Q: The target is a 2-oxoacid:acceptor oxidoreductase family protein from Bilophila wadsworthia.

Target sequence: MKQYQIIIAGSGGQGIIVMGQMLARAALLEGRNAAQTQSYGIAQRGGFCAAEVITDEDEILFQQVERPDTVVVLGREAAERFACTPAPVIYDSDIIPFAGGGWIGLPLSTLATRAGNARASNAAGTGALVALTGMVRLESFLQALDGFKGAVREANIKAAQAGYAALMDLFHEGAPHGH

Starting minibinder: MKSYTIVIKIFPKGDDVEIRGYLYDDDDDDPDVPLKAIMYWVPLKQASKSIENIISAFLLVIAQ

A model of the two together, with the target as the first chain:
């Protein structure tokens, strides 16, 4: 049985919930079950927002994420909320000036801007999450993103590819032969 | 007079279903914003169990 639990966290307006849905749809394309849980309290008033996503080859009996495999952090409030997490964290180093050891900083806002839309940092961060966890194949995630339209679709796909590649490049810096 | 509204939407996708559950506090200042949302993407044969899980989770929120 292979279960993945992840959290994408940021602020309202950063497309957090929609990006979690794209991950869930990617898992469905691969024949797995998915669930997403979201709470709208303070986040709906312009603050913290998170999507909790679980994928499983079998039934998902408990839909709340308790032990995330990875957390993507897209803003300062999210960084504060997860400051003490034991989970691996991918964060936007363009927004968050520093983080403790063990966090993976990627220039997600820069990657999104280069992809054609500064608002696609959620897609870049999630692309990096896909590289780190392997919870879905990149192609399945890109296929889920194909449901967006026009320039937004293009930017999300490019941003996701860029985030994926950036994480993979980090893993190759210390290992001459891909491992 | 405290009340809550649960909305379940079901979207068939061939042999699979997308189930969207929303919990609303009827006294909330913003009636378009749910307290909680839970979504499942599962085979059709698992739909009833997934709906049970959503309702159980929402009842826990209501009970605090």
């Amino acid at each position: 049985m292979k279960q993945y639990q992840i959290i994408i966290a940021g602020s309202g307006g950063q497309g957090i919930i929609v990006m979690g849905q794209m991950l869930a749809r990617a898992a469905l394309l691969e024949g797995r079950n998915a669930a997403q849980t979201q709470s709208y309290g303070i986040a709906q008033r312009g603050g913290f927002c998170a999507a909790e996503v679980i994928t499983d080859e079998d039934e998902i009996l408990f839909q709340q994420v308790e032990r995330p495999d990875t957390v993507v952090v897209l803003g300062r409030e999210a960084a504060e909320r997860f400051a003490c997490t034991p989970a691996p964290v991918i964060y936007d180093s363009d927004i968050i000036p520093f983080a403790g050891g063990g966090w993976i900083g990627l220039p997600l806002s820069t990657l999104a801007t280069r992809a054609g839309n500064a608002r696609a940092s959620n897609a870049a961060g999630t692309g990096a999450l896909v590289a780190l966890t392997g919870m879905v194949r990149l192609e399945s995630f890109l296929q889920a993103l194909d449901g967006f339209k026009g320039a937004v679709r293009e930017a999300n796909i490019k941003a996701a590819q860029a985030g994926y590649a950036a994480l993979m490049d980090l893993f190759h810096e210390g290992a001459p032969h891909g491992h | 007079m405290k009340s809550y509204t649960i909305v379940i939407k079901i979207f068939p996708k061939g042999d699979d279903v997308e189930i969207r559950g929303y919990l609303y506090d009827d006294d909330d200042d913003d009636p378009d914003v749910p307290l909680k949302a839970i979504m499942y993407w599962v085979p059709l044969k698992q739909a009833s169990k997934s709906i049970e899980n959503i309702i159980s989770a929402f009842l826990l929120v209501i009970a605090q």

A: Every structure and outcome here is computed, with each edit's effect inferred from a modelled complex rather than measured.

Q: What does p.Asn53Arg do? The binder's helical Asn53 hydrogen-bonds to the backbone of target Ile60.

A: The mutant is a better predicted binder and becomes the parent. Arg53 trades that bond for a salt bridge with target Glu59 and rests against target Leu61. A long, positive side chain probably suits this loop's mix of acidic and hydrophobic residues.

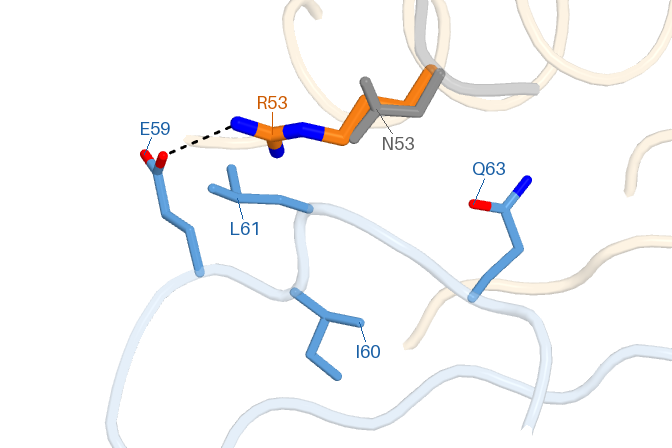
The p.Asn53Arg edit beside target Glu59, Ile60, Leu61 and Gln63, with the old side chain gray, the new one orange and target residues blue. Only one of the repeated predictions is pictured each time, with dashes for its possible hydrogen bonds; the text counts only contacts that most of the models share.

Q: And p.Leu35Val/p.Val42Thr, both in the binder's third strand? Leu35 pairs its backbone with target Tyr40, and Val42 lies against target Asn33.

A: This is a poorer predicted binder, so the parent stays. The binder docks differently, with Val35 pairing with the backbone of target Gly102 and Thr42 finding no lasting partner. Either edit could be responsible.

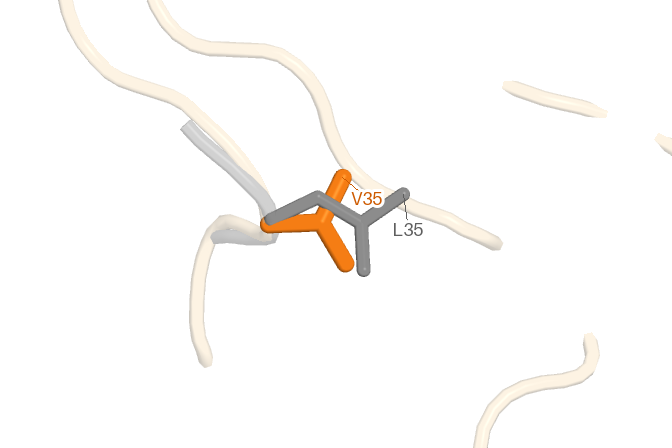
The p.Leu35Val edit, with the old binder overlaid on the new pose and no target residue near enough to draw.

Q: What about p.Asp28Asn? The binder's Asp28 sits in a loop without consistent target contact.

A: Predicted binding is essentially unchanged, and the edit is dropped. Asn28 also stays free of the target, so this charge seems to matter little. Elsewhere, binder Arg53 gains a hydrogen bond involving the backbone with target Gln63, to no evident benefit.

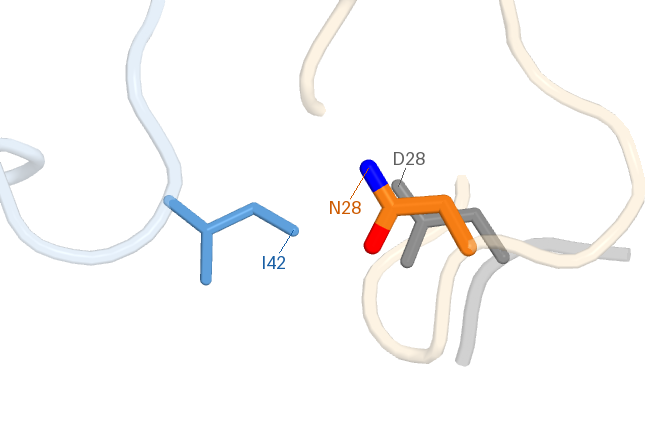
The p.Asp28Asn edit, shown with target Ile42.

Q: How does p.Met39Glu/p.Trp41Phe fare? In the binder's third strand, Met39 touches target Gln21 and pairs its backbone with target Gln36. Trp41 pairs with target Ala34 and covers target Gln21, Ala24, Arg25, Leu28, Ala34, Ala35 and Gln36.

A: It is a far better predicted binder, and both edits enter the parent. Glu39 and Phe41 keep the backbone pairing, and Glu39 adds hydrogen bonds to target Gln21 and Gln36. Phe41 covers a smaller patch, target Gln21, Ala24, Arg25 and Ala34. Binder Arg53 now presses against target Glu59, while binder Gln46 stops doing so and binder Leu35 loses its backbone bond. A carboxylate may suit the glutamine amides, and the smaller ring may fit more easily, but neither edit can be credited alone.

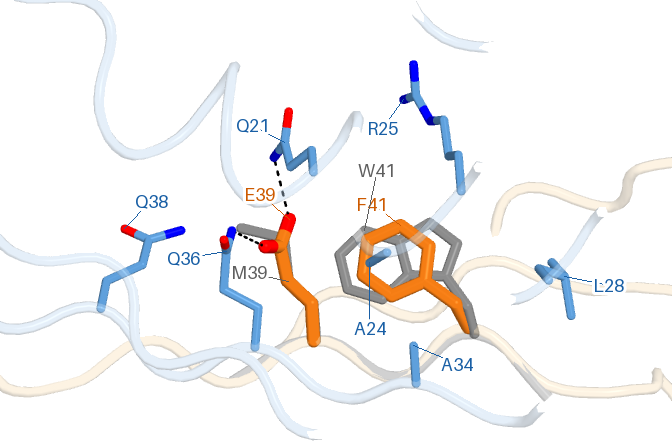
The p.Met39Glu/p.Trp41Phe edits among target Gln21, Ala24, Arg25, Leu28, Ala34, Gln36 and Gln38.

Q: What follows from p.Glu18Leu/p.Glu39Lys? Glu18, in the binder's second strand, forms a salt bridge with target Arg25, and Glu39 hydrogen-bonds to target Gln21 and Gln36.

A: The result is a far poorer predicted binder with no reliable placement on the target, and it is discarded. Leucine cannot form the salt bridge, and lysine cannot accept hydrogen bonds as glutamate does. Either loss, or both, might explain it.

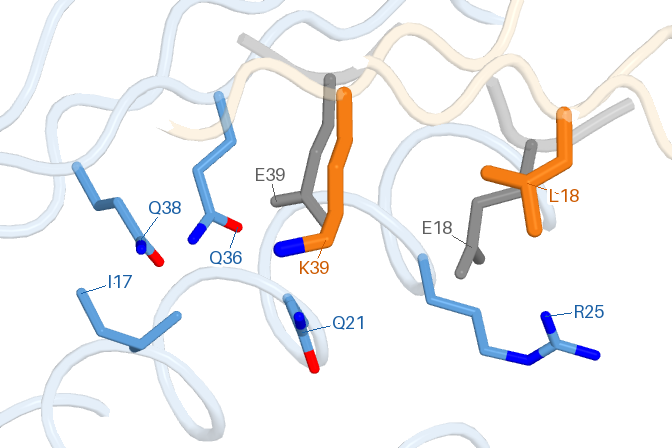
The p.Glu18Leu/p.Glu39Lys edits with target Ile17, Gln21, Arg25, Gln36 and Gln38.

Q: Take p.Gln46Thr. Gln46, in the binder's helix, hydrogen-bonds to target Asn33.

A: That makes a poorer predicted binder, so Gln46 stays. Thr46 keeps no regular contact with the target, probably because it is too short to reach.

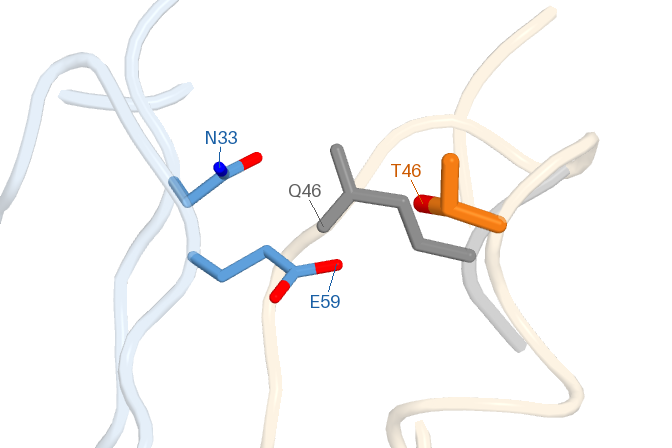
The p.Gln46Thr edit near target Asn33 and Glu59.

Q: And p.Tyr40His? The binder's third-strand Tyr40 lies against target Ala35, Ile60 and Gln63, hydrogen-bonding to Gln63 and to the Ile60 backbone.

A: The mutant is a far poorer predicted binder and is rejected. No dependable binding position emerges. Histidine is shorter and more polar, so it probably cannot reproduce tyrosine's combination of broad ring contact and a far-reaching hydroxyl.

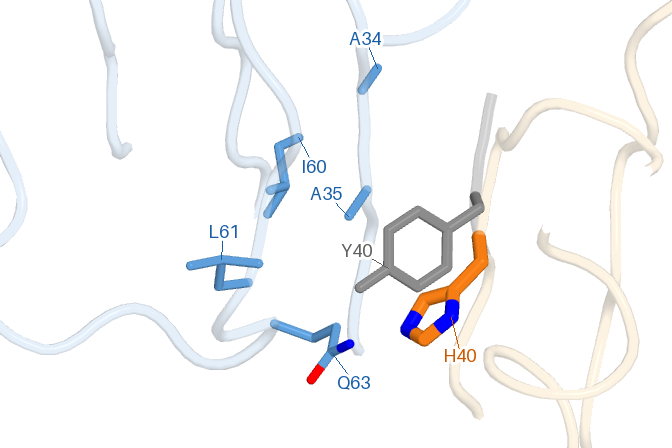
The p.Tyr40His edit with target Ala34, Ala35, Ile60, Leu61 and Gln63.

Q: What happens with p.Asp16Gln? Asp16, in the binder's second strand, leans on target Leu28.

A: It is about as good a predicted binder as the parent, which is retained. Gln16 keeps that contact and adds a hydrogen bond to the backbone of target Leu28. The bond may gain little over hydrogen bonding to water.

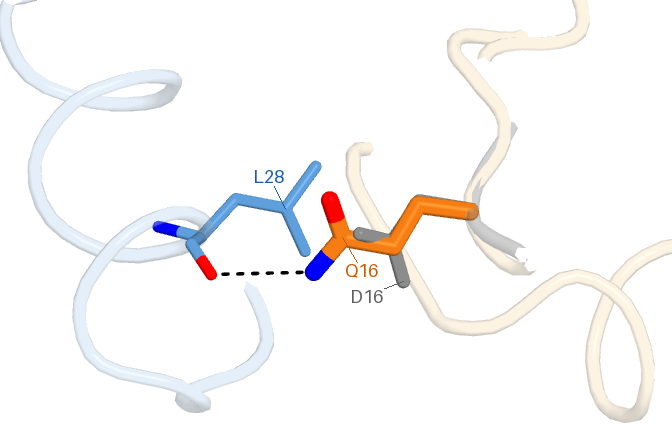
The p.Asp16Gln edit beside target Leu28.

Q: Consider p.Phe41Trp/p.Arg53Thr. Binder Phe41 sits on target Gln21, Ala24, Arg25 and Ala34, while Arg53 engages target Glu59, Leu61 and Gln63.

A: Together they give a far poorer predicted binder, and neither is kept. Trp41 spreads back over target Leu28, Ala35 and Gln36. Thr53 touches only target Leu61, so the salt bridge is gone, and binder Tyr40 loses its hydrogen bond to target Gln63. Losing arginine plausibly contributes, given its earlier benefit alone, but tryptophan's share is unresolved.

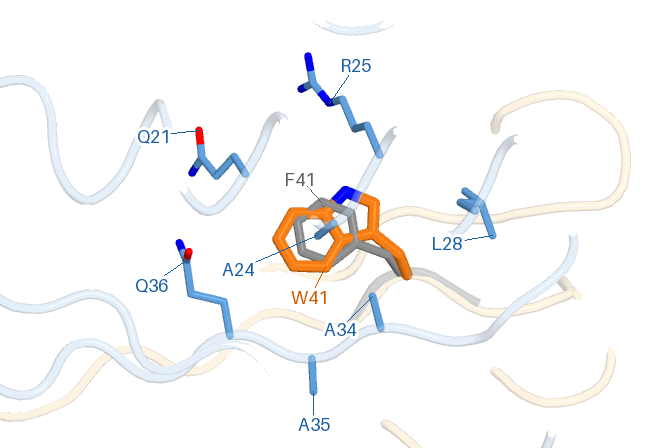
The p.Phe41Trp edit with target Gln21, Ala24, Arg25, Leu28, Ala34, Ala35 and Gln36.

Q: How about p.Gln46His, again replacing the binder residue that hydrogen-bonds to target Asn33?

A: It is a poorer predicted binder, leaving the parent as it is. His46 only grazes target Asn33. Since threonine also loses the bond, glutamine's reach and flexible amide seem to be what this spot favors.

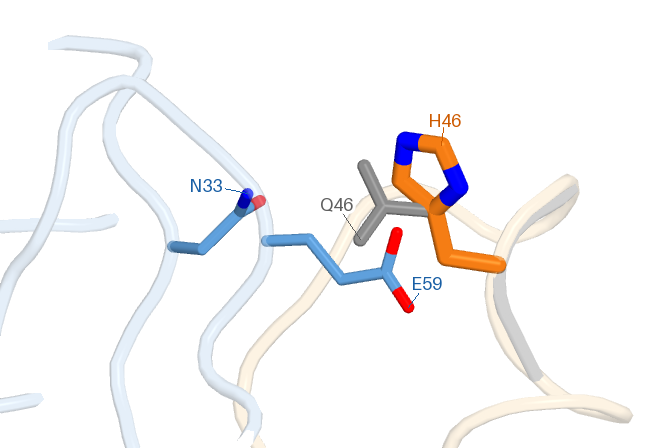
The p.Gln46His edit near target Asn33 and Glu59.

Q: What of p.Arg20Gly? Arg20, in the binder's second strand, puts its positive charge near target Arg25.

A: The mutant is neither a better nor a poorer predicted binder, and it is not adopted. Gly20 has no persistent target contact. Any relief from repulsion may be small, or offset by glycine's poor fit in a strand.

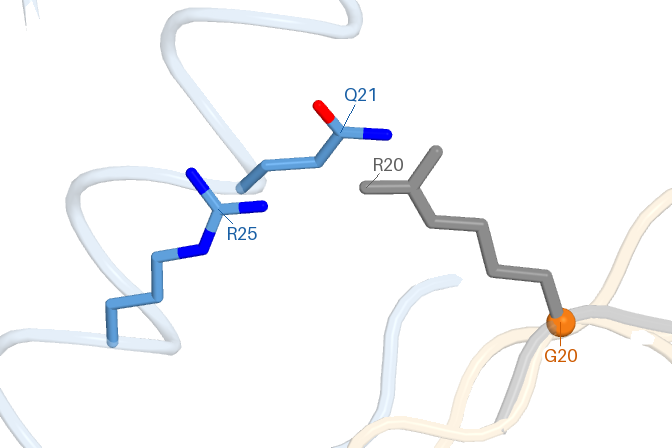
The p.Arg20Gly edit with target Gln21 and Arg25.

Q: And p.Ile38Thr? Ile38, in the binder's third strand, rests on target Gln63.

A: This one is a far poorer predicted binder, without a convincing docked position, so Ile38 remains. Threonine keeps the branched shape but is smaller and polar, which suggests that hydrophobic bulk matters here, for the interface or for the binder's own fold.

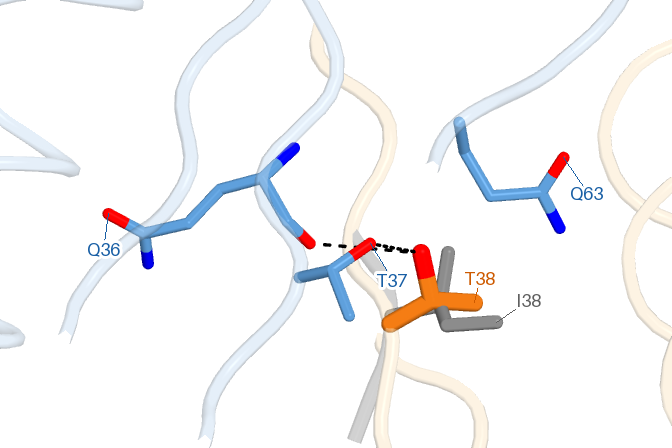
The p.Ile38Thr edit with target Gln36, Thr37 and Gln63.

Q: What does p.Ile54Val do? The binder's helical Ile54 just brushes target Gln63.

A: It yields a poorer predicted binder and is set aside. Val54 brushes the same residue, so the contacts do not explain the drop.

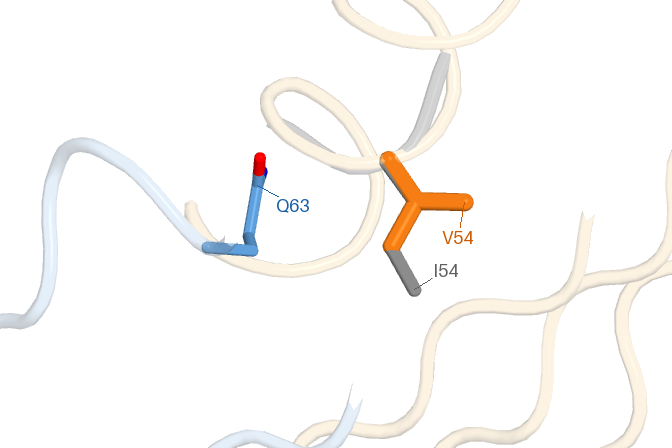
The p.Ile54Val edit beside target Gln63.

Q: And p.Val33Ala/p.Ile54Val? Val33, in a binder loop, lies against target Gln44, while Ile54 lightly touches target Gln63.

A: The pair also makes a poorer predicted binder, and the parent stands. Ala33 hardly reaches target Gln44, and Val54 keeps its faint contact. Because p.Ile54Val is unfavorable alone, no clear cost can be assigned to alanine.

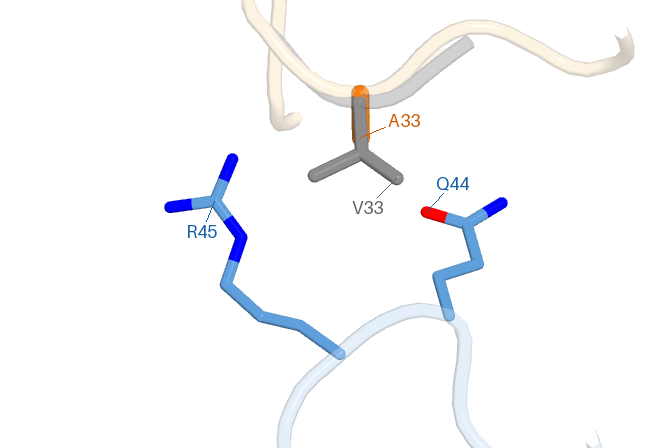
The p.Val33Ala edit with target Gln44 and Arg45.

Q: How does p.Arg20His fare, replacing the binder's positive charge near target Arg25?

A: The mutant is a better predicted binder and becomes the parent. His20 skims target Gln21, and binder Glu39 gains a hydrogen bond to target Gln38. Glycine also removes the charge yet brings no gain, so reduced repulsion is not a full explanation. Histidine may help by being largely neutral while still supporting the strand and its neighbors.

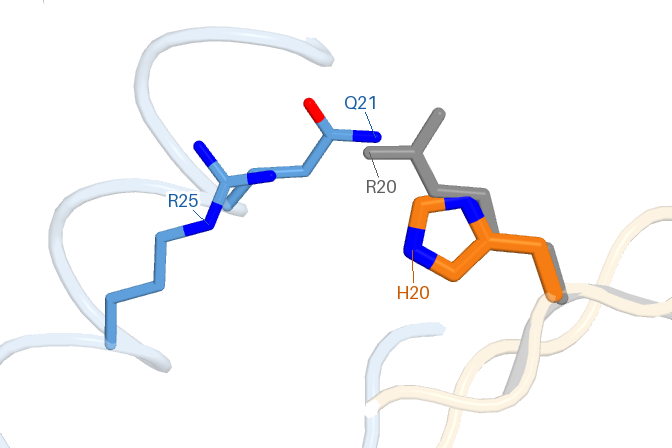
The p.Arg20His edit with target Gln21 and Arg25.

Q: Which design is best overall?

A: The one carrying p.Arg20His/p.Met39Glu/p.Trp41Phe/p.Asn53Arg. It is a far better predicted binder than the start, with a confidently modelled interface.

Final sequence: MKSYTIVIKIFPKGDDVEIHGYLYDDDDDDPDVPLKAIEYFVPLKQASKSIERIISAFLLVIAQ

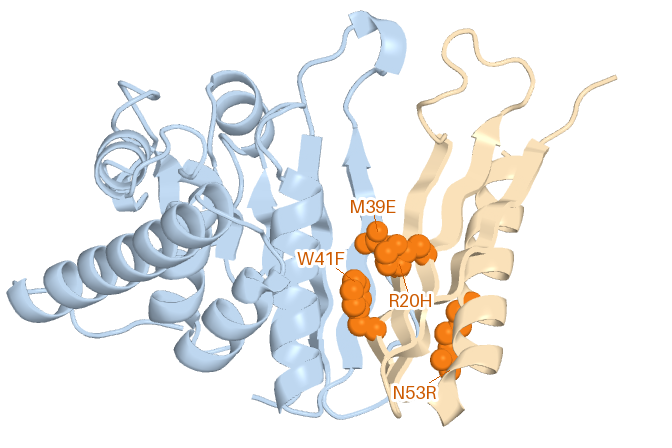
The whole final complex, with the target pale blue, the binder pale orange and side chains that differ from the start as orange spheres.

Q: What does this target want from a binder?

A: The predictions favor a strand that pairs with the target's own, joining the backbones of binder Ala37, Glu39 and Phe41 to target Gln38, Gln36 and Ala34. Along that binder strand, they favor hydrophobic isoleucine at 38 and tyrosine at 40, both against target Gln63. Glutamate at 39, among the target's glutamines, and phenylalanine at 41, against the target's helix, are favored as a pair.

On the flanks, the favored binder has arginine at 53 for target Glu59, glutamate at 18 for target Arg25, and histidine at 20. Gln46 and Ile54 are worth keeping, although neither is a firm contact in the final model. Binder positions 16 and 28 tolerate the amides tried.

The predictions argue most strongly against smaller, more polar residues at binder positions 38 and 40, against removing both acids at 18 and 39, and against combining tryptophan at 41 with threonine at 53. They also disfavor p.Leu35Val/p.Val42Thr, which shifts the modelled binder into a different pose.